The target is the YjbR protein from Algoriphagus.

Target sequence: MATLELFRSICMILPRVEEVKHFEIISFRVKKRVFATIDPKQDKASLKFSLEDQTTFGLIDKSMIYPVPNKWGKEGWTTVELKKVNIDLLKELLSTAYQTVITSEQG

Starting nanobody, numbered sequentially like the target: EVQLVESGGGLVQTGDSLRLSCAASGSTLDPILMAWFRQAPGKQRELVARVDNDGDPAYADFAKVRFTISRDTAKQTVYLQMSSLRPEDTAVYYCAVWGFEDEYWGQGTQVTVSS

In silico complex, binder last:
């Protein structure tokens, strides 16, 4: 089963999520704000968290969950290694990223 | 505002090499993805290669052997080294960058490969 299809199914259950493609990267957004992206060619995803959640999730395994380099990581963008993450954790990560974007929508 | 400027295109012969450059300037200092696309007359624009923030490249099948993408994060520049050029590589080559919610595109640089 392709990792993309599972990732997509988890994202699309969430309310009002849209899928958008950029340079073969698949983005999922709500209210025109991106909360998750997946790069199936690199087996990586990028998820938007609060800095507190980014730190907390990173403590699970820094090789699996870590900030995107530079300013993006400082804004909460976080890489998830899809070959390492189990399905239950991935569901929690995606739900948390979605909530981060929904609750910080003012802007 | 993000500005993308391609350079390095031109007229070359079959078998030649050519190096394309694209410099990004403006508020987007660290694009998370930089890419080269191409569009031949009468054809759809197609991905040639892309490179992420970690320097990990991905290539279209036609480019895997003959082309190499790289980026210089300090200069905000992406390169496309093209080798063993063929007439079918004739196209306008476009630089593009992505920062999660926004895409930016250059104006394109013409590459013409004569037989």
């Amino acid at each position: 089963m392709a990792t993309l299809e599972l990732f997509r199914s988890i994202c699309m259950i969430l309310p009002r999520v849209e899928e958008v493609k950029h340079f073969e990267i698949i983005s999922f957004r709500v209210k025109k704000r991106v909360f998750a992206t997946i790069d199936p060619k690199q087996d990586k995803a990028s998820l938007k968290f609060s800095l507190e959640d980014q730190t907390t999730f990173g403590l699970i395994d820094k090789s699996m969950i870590y900030p995107v380099p530079n300013k993006w990581g400082k804004e909460g963008w976080t890489t998830v290694e899809l070959k390492k993450v189990n399905i239950d954790l991935l569901k929690e990560l995606l739900s948390t990223a979605y909530q981060t974007v929904i609750t910080s929508e003012q802007g | 505002e993000v500005q993308l400027v391609e350079s390095g295109g031109g007229l070359v012969q079959t078998g030649d090499s050519l190096r394309l450059s694209c410099a990004a300037s403006g508020s987007t200092l660290d694009p998370i993805l930089m890419a080269w696309f191409r569009q031949a007359p009468g054809k759809q624009r197609e991905l040639v290669a892309r490179v992420d923030n970690d320097g990990d490249p991905a290539y279209a099948d036609f480019a895997k052997v003959r082309f190499t993408i790289s980026r210089d994060t300090a200069k905000q520049t992406v390169y496309l080294q093209m080798s063993s050029l063929r007439p079918e590589d004739t196209a306008v080559y476009y630089c593009a960058v992505w920062g999660f919610e926004d895409e930016y595109w250059g104006q394109g640089t013409q590459v013409t490969v004569s037989s």

All structures and binding outcomes here come from a prediction model, not from experiment.

Q: What does F100H, in the binder's CDR3, do to the starting design?

A: It ranks lower, and the start remains the running best. F100 packs against target T37, S46, W72 and W77, where two tryptophans offer broad surfaces to a nonpolar ring. Histidine keeps a ring but is smaller and more polar, so it probably fits less well. The variant cannot be placed reliably, which leaves its contacts unknown.

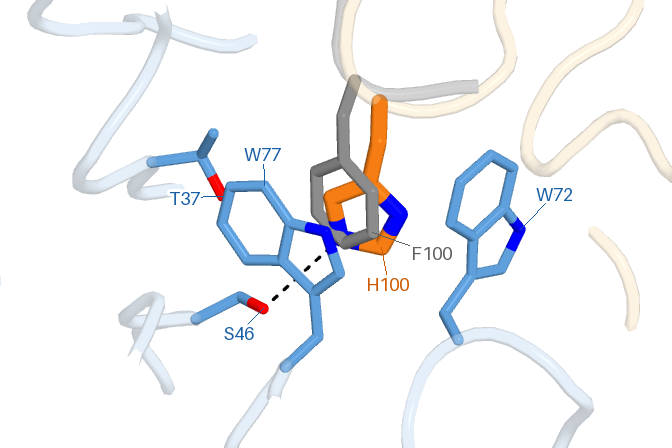
F100H with target T37, S46, W72 and W77; close-ups show the old side chain in gray, the new in orange and target residues in blue. These views use one predicted model apiece and draw its polar contacts as dashes; the text follows the consensus of the predictions, so the two can differ.

Q: How does F100S fare at the same position?

A: It scores far below the running best, and its placement is uncertain. Serine replaces the phenyl ring with a short side chain ending in a hydroxyl. That likely gives up most of the packing against target W72 and W77.

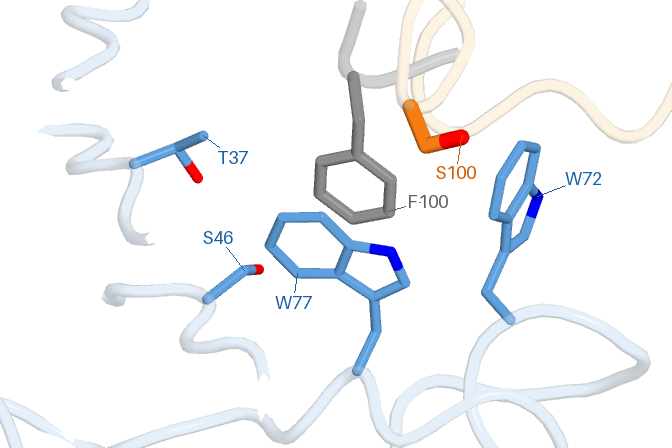
F100S, laid onto the earlier design's pose, with target T37, S46, W72 and W77.

Q: What follows from E103H, further along CDR3?

A: The substitution is predicted to be strongly deleterious and is dropped. Binder E103 hydrogen-bonds to target H22 and rests against F23. Histidine can form hydrogen bonds too, but its charge and shape differ, so it may not reproduce the carboxylate's pairing with H22. No dependable complex emerges to confirm this.

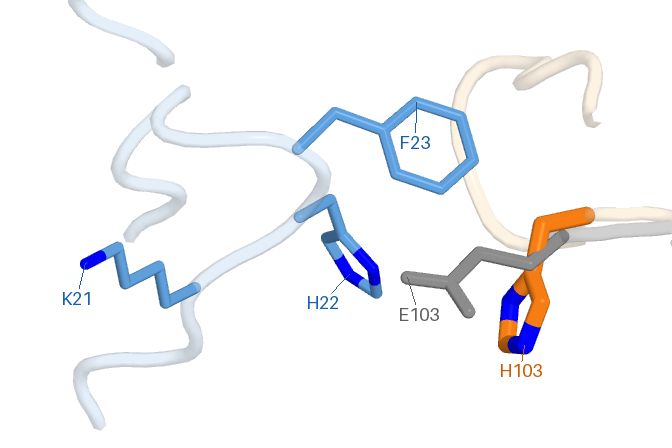
E103H, laid onto the earlier design's pose, with target K21, H22 and F23.

Q: What happens with S27D in CDR1 and P57S in CDR2 together?

A: The pair is predicted to be neutral, and the running best stands. Binder position 27 makes no consistent contact as either serine or aspartate. Position 57 only grazes target Q42, before and after. These peripheral side chains seem to have little to gain or lose.

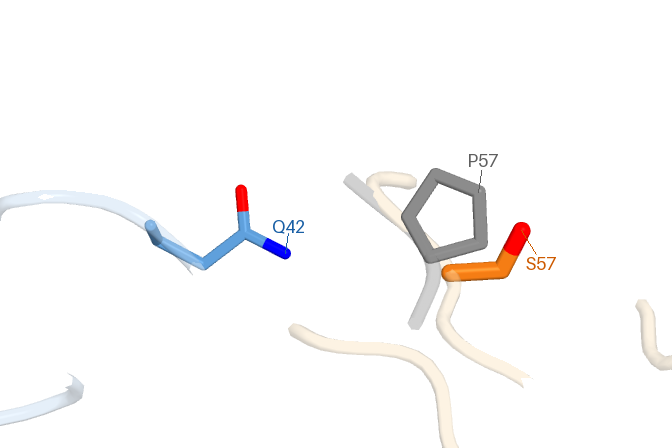
P57S with target Q42.

Q: How does the binder respond to A35L in CDR1 with E103K in CDR3?

A: It ranks far lower, with no trustworthy binding arrangement. Binder A35 lies just at the edge of target F23, and a bulkier leucine could crowd that ring. Lysine reverses the charge at 103 and cannot accept a hydrogen bond from target H22 as glutamate can. Either substitution could be responsible, and neither is kept.

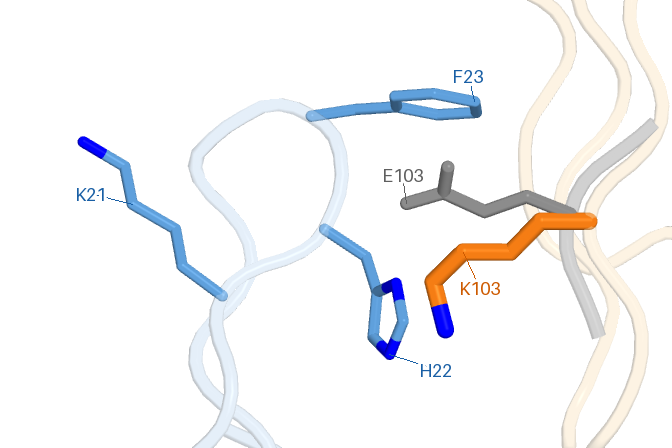
E103K, laid onto the earlier design's pose, with target K21, H22 and F23.

Q: What is the effect of L33H in CDR1?

A: It ranks about level with the running best and is not adopted. Histidine lies against target F23 and I25 just as leucine does, suggesting that this position tolerates some polarity if the packing is preserved. Elsewhere, binder R50 gains a salt bridge with target E24, while binder E101 stops packing on target R33.

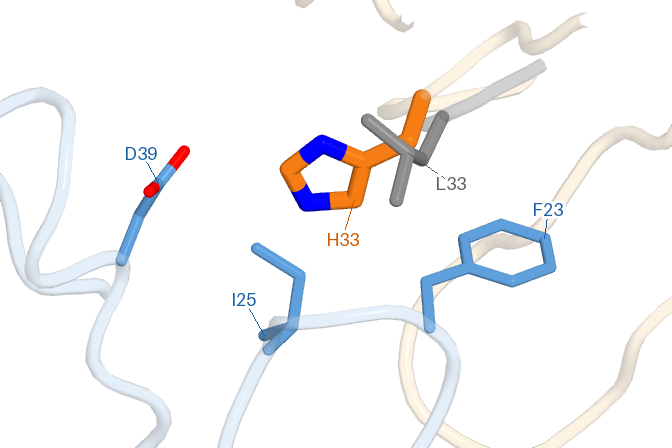
L33H with target F23, I25 and D39.

Q: Where does F100A leave the design?

A: Far below the running best, and without a well-defined position on the target. Alanine removes the ring without adding a polar group. This suggests that the lost bulk against target W72 and W77 matters in itself, apart from any cost of serine's hydroxyl.

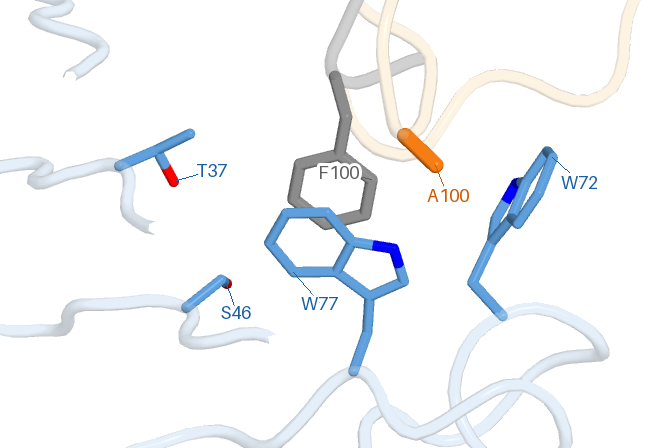
F100A with target T37, S46, W72 and W77.

Q: What about P57R combined with F100A?

A: The combination is predicted to weaken binding greatly and is set aside. Arginine puts a long, charged side chain where proline only brushes target Q42, but the complex is too uncertain to show where it goes. F100A alone already causes a large drop, so this round says little about P57R beyond its failure to compensate.

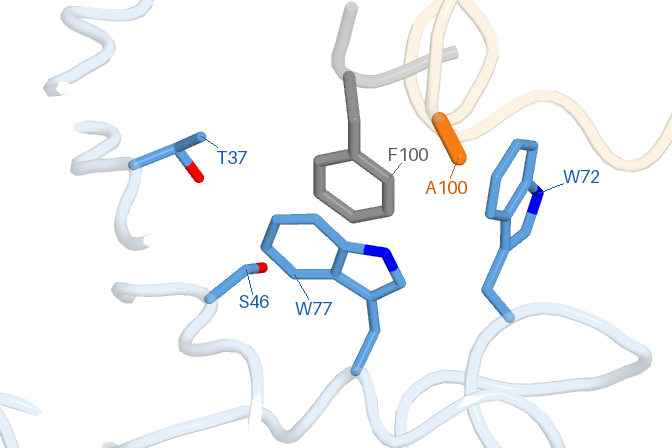
F100A, laid onto the earlier design's pose, with target T37, S46, W72 and W77.

Q: How does F100I compare with the running best?

A: It scores below it, though by less than F100A or F100S. Isoleucine supplies nonpolar bulk, but it is branched and lacks a flat aromatic face. Its contacts cannot be established. Together with histidine, it suggests that a medium-sized side chain only partly replaces phenylalanine beside the target's tryptophans.

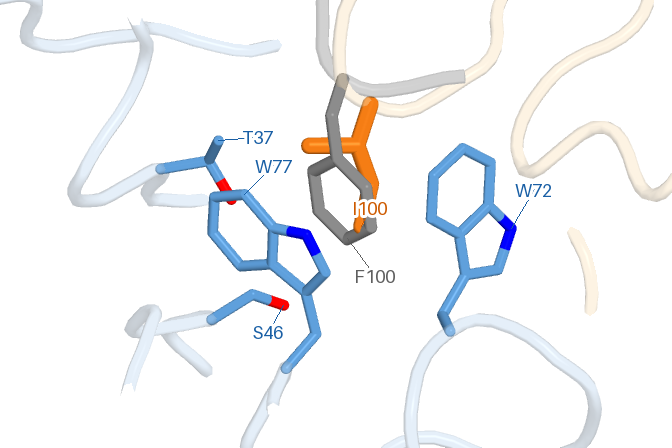
F100I with target T37, S46, W72 and W77.

Q: What comes of Y59F in CDR2 together with F100L?

A: The variant ranks far lower and has no reliable placement. Binder Y59 makes only glancing contact with target K41, and phenylalanine removes its hydroxyl. Leucine at 100, like isoleucine, is nonpolar but not aromatic. Losing the ring there is a plausible cause, although Y59F may contribute. Both are discarded.

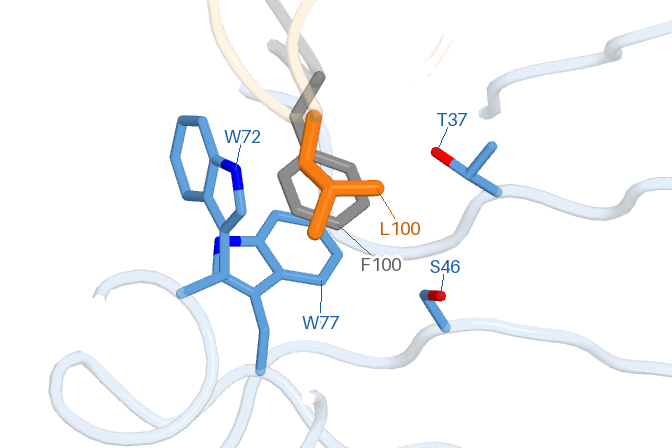
F100L with target T37, S46, W72 and W77.

Q: What does R50L do in CDR2?

A: It is predicted to weaken binding sharply, so arginine stays. Binder R50 forms a salt bridge with target D39 and a hydrogen bond to the backbone of target F23. Leucine's side chain can make neither. Binder D52 also sits near D39, so removing the positive charge may leave two acids repelling each other, though the variant's structure is too doubtful to check.

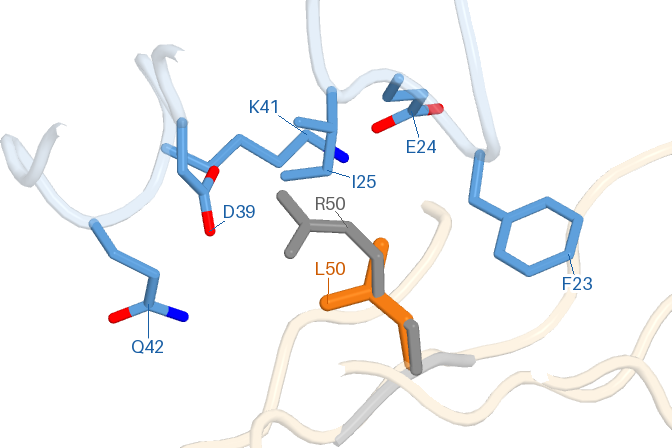
R50L, laid onto the earlier design's pose, with target F23, E24, I25 and D39.

Q: How do N53S and Y59F, both in CDR2, fare as a pair?

A: They score far below the running best, and the model cannot settle how the variant binds. Binder N53 only skims target V68, P69 and W72, and Y59 is similarly marginal at K41, so the contacts do not explain so large a drop. Y59F has now appeared in two low-ranking variants, but never alone, so its role is unresolved.

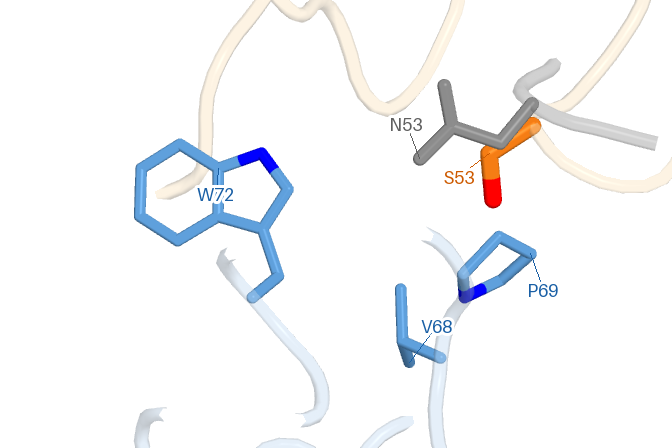
N53S with target V68, P69 and W72.

Q: What happens when S27E in CDR1 accompanies F100I?

A: This variant ranks far below the running best, whereas F100I alone gives a more moderate drop. Its binding geometry is unresolved, and the missing ring at 100 probably accounts for part of the loss. Binder S27 has no lasting contact with the target, so any added cost of glutamate is unexplained.

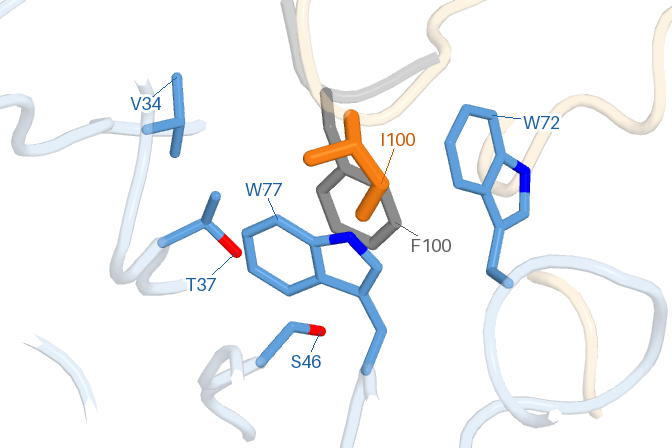
F100I with target V34, T37, S46, W72 and W77.

Q: What is the result of F100T with E103D, both in CDR3?

A: The pair is predicted to be highly deleterious, and the start is still the running best. Threonine offers target W72 and W77 little nonpolar surface. Aspartate keeps the charge at 103 but is one carbon shorter, so it may not reach target H22. With two substitutions and no credible model of the complex, their effects cannot be separated.

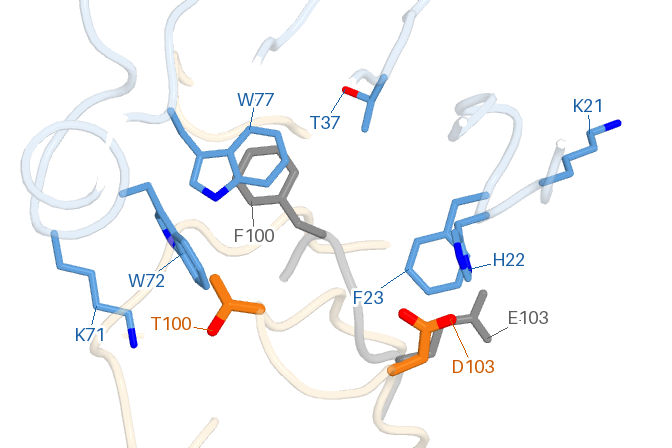
F100T and E103D, laid onto the earlier design's pose, with target H22, F23, W72 and W77.

Q: What do D56N in CDR2 and G99Q in CDR3 do together?

A: The variant ranks higher and becomes the running best, carrying both substitutions forward. Binder D56 lightly touches target Q42 and K44, while the uncharged N56 grazes only Q42. Glycine at 99 scarcely meets target W72, but glutamine provides a side chain that packs against it. Binder D30 also gains packing on W72 and a hydrogen bond to the backbone of target K71. Fuller coverage of W72 is a plausible reason for the gain, but neither substitution is tested alone.

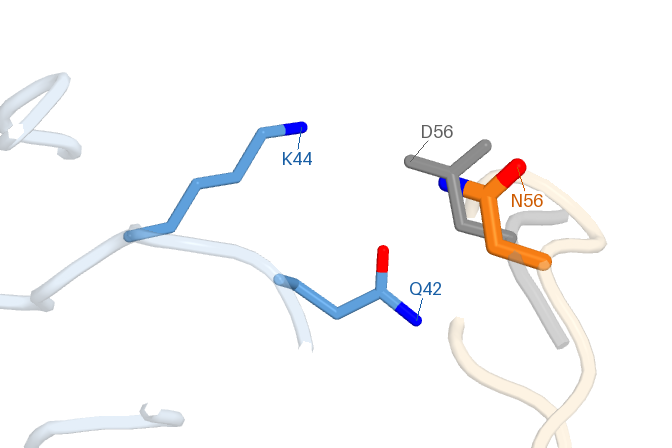
D56N with target Q42 and K44.

Q: What does N53L in CDR2 do to this running best?

A: It is predicted to strengthen binding and is kept. Asparagine sits at the fringe of target V68 and P69, whereas leucine packs against P69 and N70. A nonpolar side chain of similar size likely suits the proline ring better than an amide does. Binder D30 adds a backbone hydrogen bond to target N70 and gives up its packing on W72.

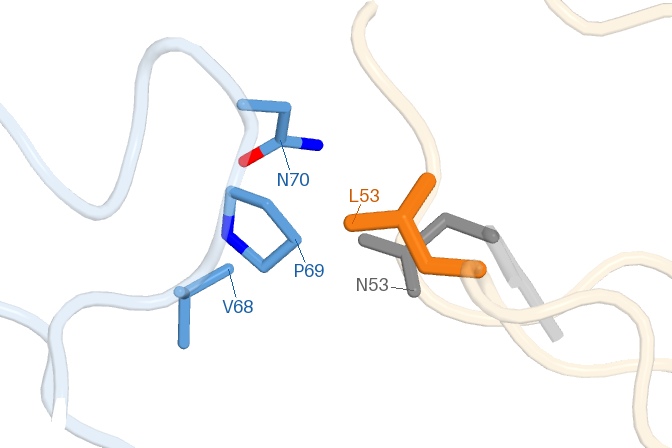
N53L with target V68, P69 and N70.

The best design overall carries N53L, D56N and G99Q. It ranks far above the start, and its predicted interface is moderately confident.

Final sequence: EVQLVESGGGLVQTGDSLRLSCAASGSTLDPILMAWFRQAPGKQRELVARVDLDGNPAYADFAKVRFTISRDTAKQTVYLQMSSLRPEDTAVYYCAVWQFEDEYWGQGTQVTVSS

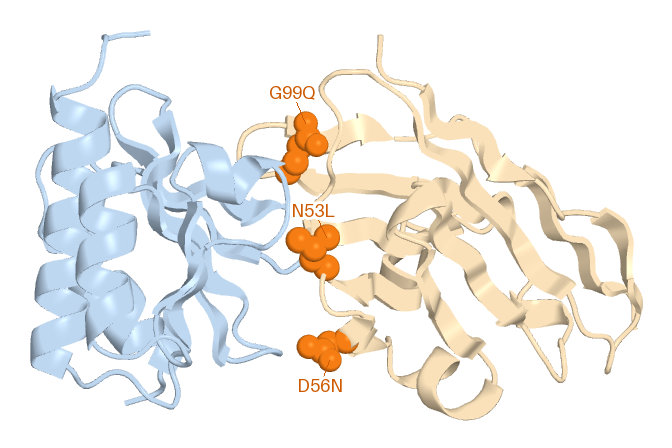
The final complex, with the target in pale blue, the binder in pale orange and side chains that differ from the start as orange spheres.

The predictions favor a binder that covers two aromatic regions of this target. At target W72 and W77, they prefer phenylalanine at binder position 100 to every replacement tried, with I32 and Q99 also lying against W72. Target F23 is surrounded by binder L33, A35, F37, A96, W98 and W105, a largely nonpolar lining that tolerates histidine at 33. Beside target P69 and N70, leucine is favored over asparagine at binder position 53.

Around this packing, the predictions favor matched polar partners: arginine at binder 50 for target D39, and glutamate at binder 103 for target H22. The modelled interface also pairs binder D54 with target K44 and binder E101 with target R33, while binder D30 hydrogen-bonds along target N70 to W72. Those binder residues are never substituted, so their importance is untested.

The predictions argue against smaller or non-aromatic side chains at binder 100, removing the charge at 50, and replacing the glutamate at 103. Y59F calls for caution, although it is never isolated. The predicted gains come from keeping the existing anchors and changing residues at their edges, where new packing appears against target P69, N70 and W72.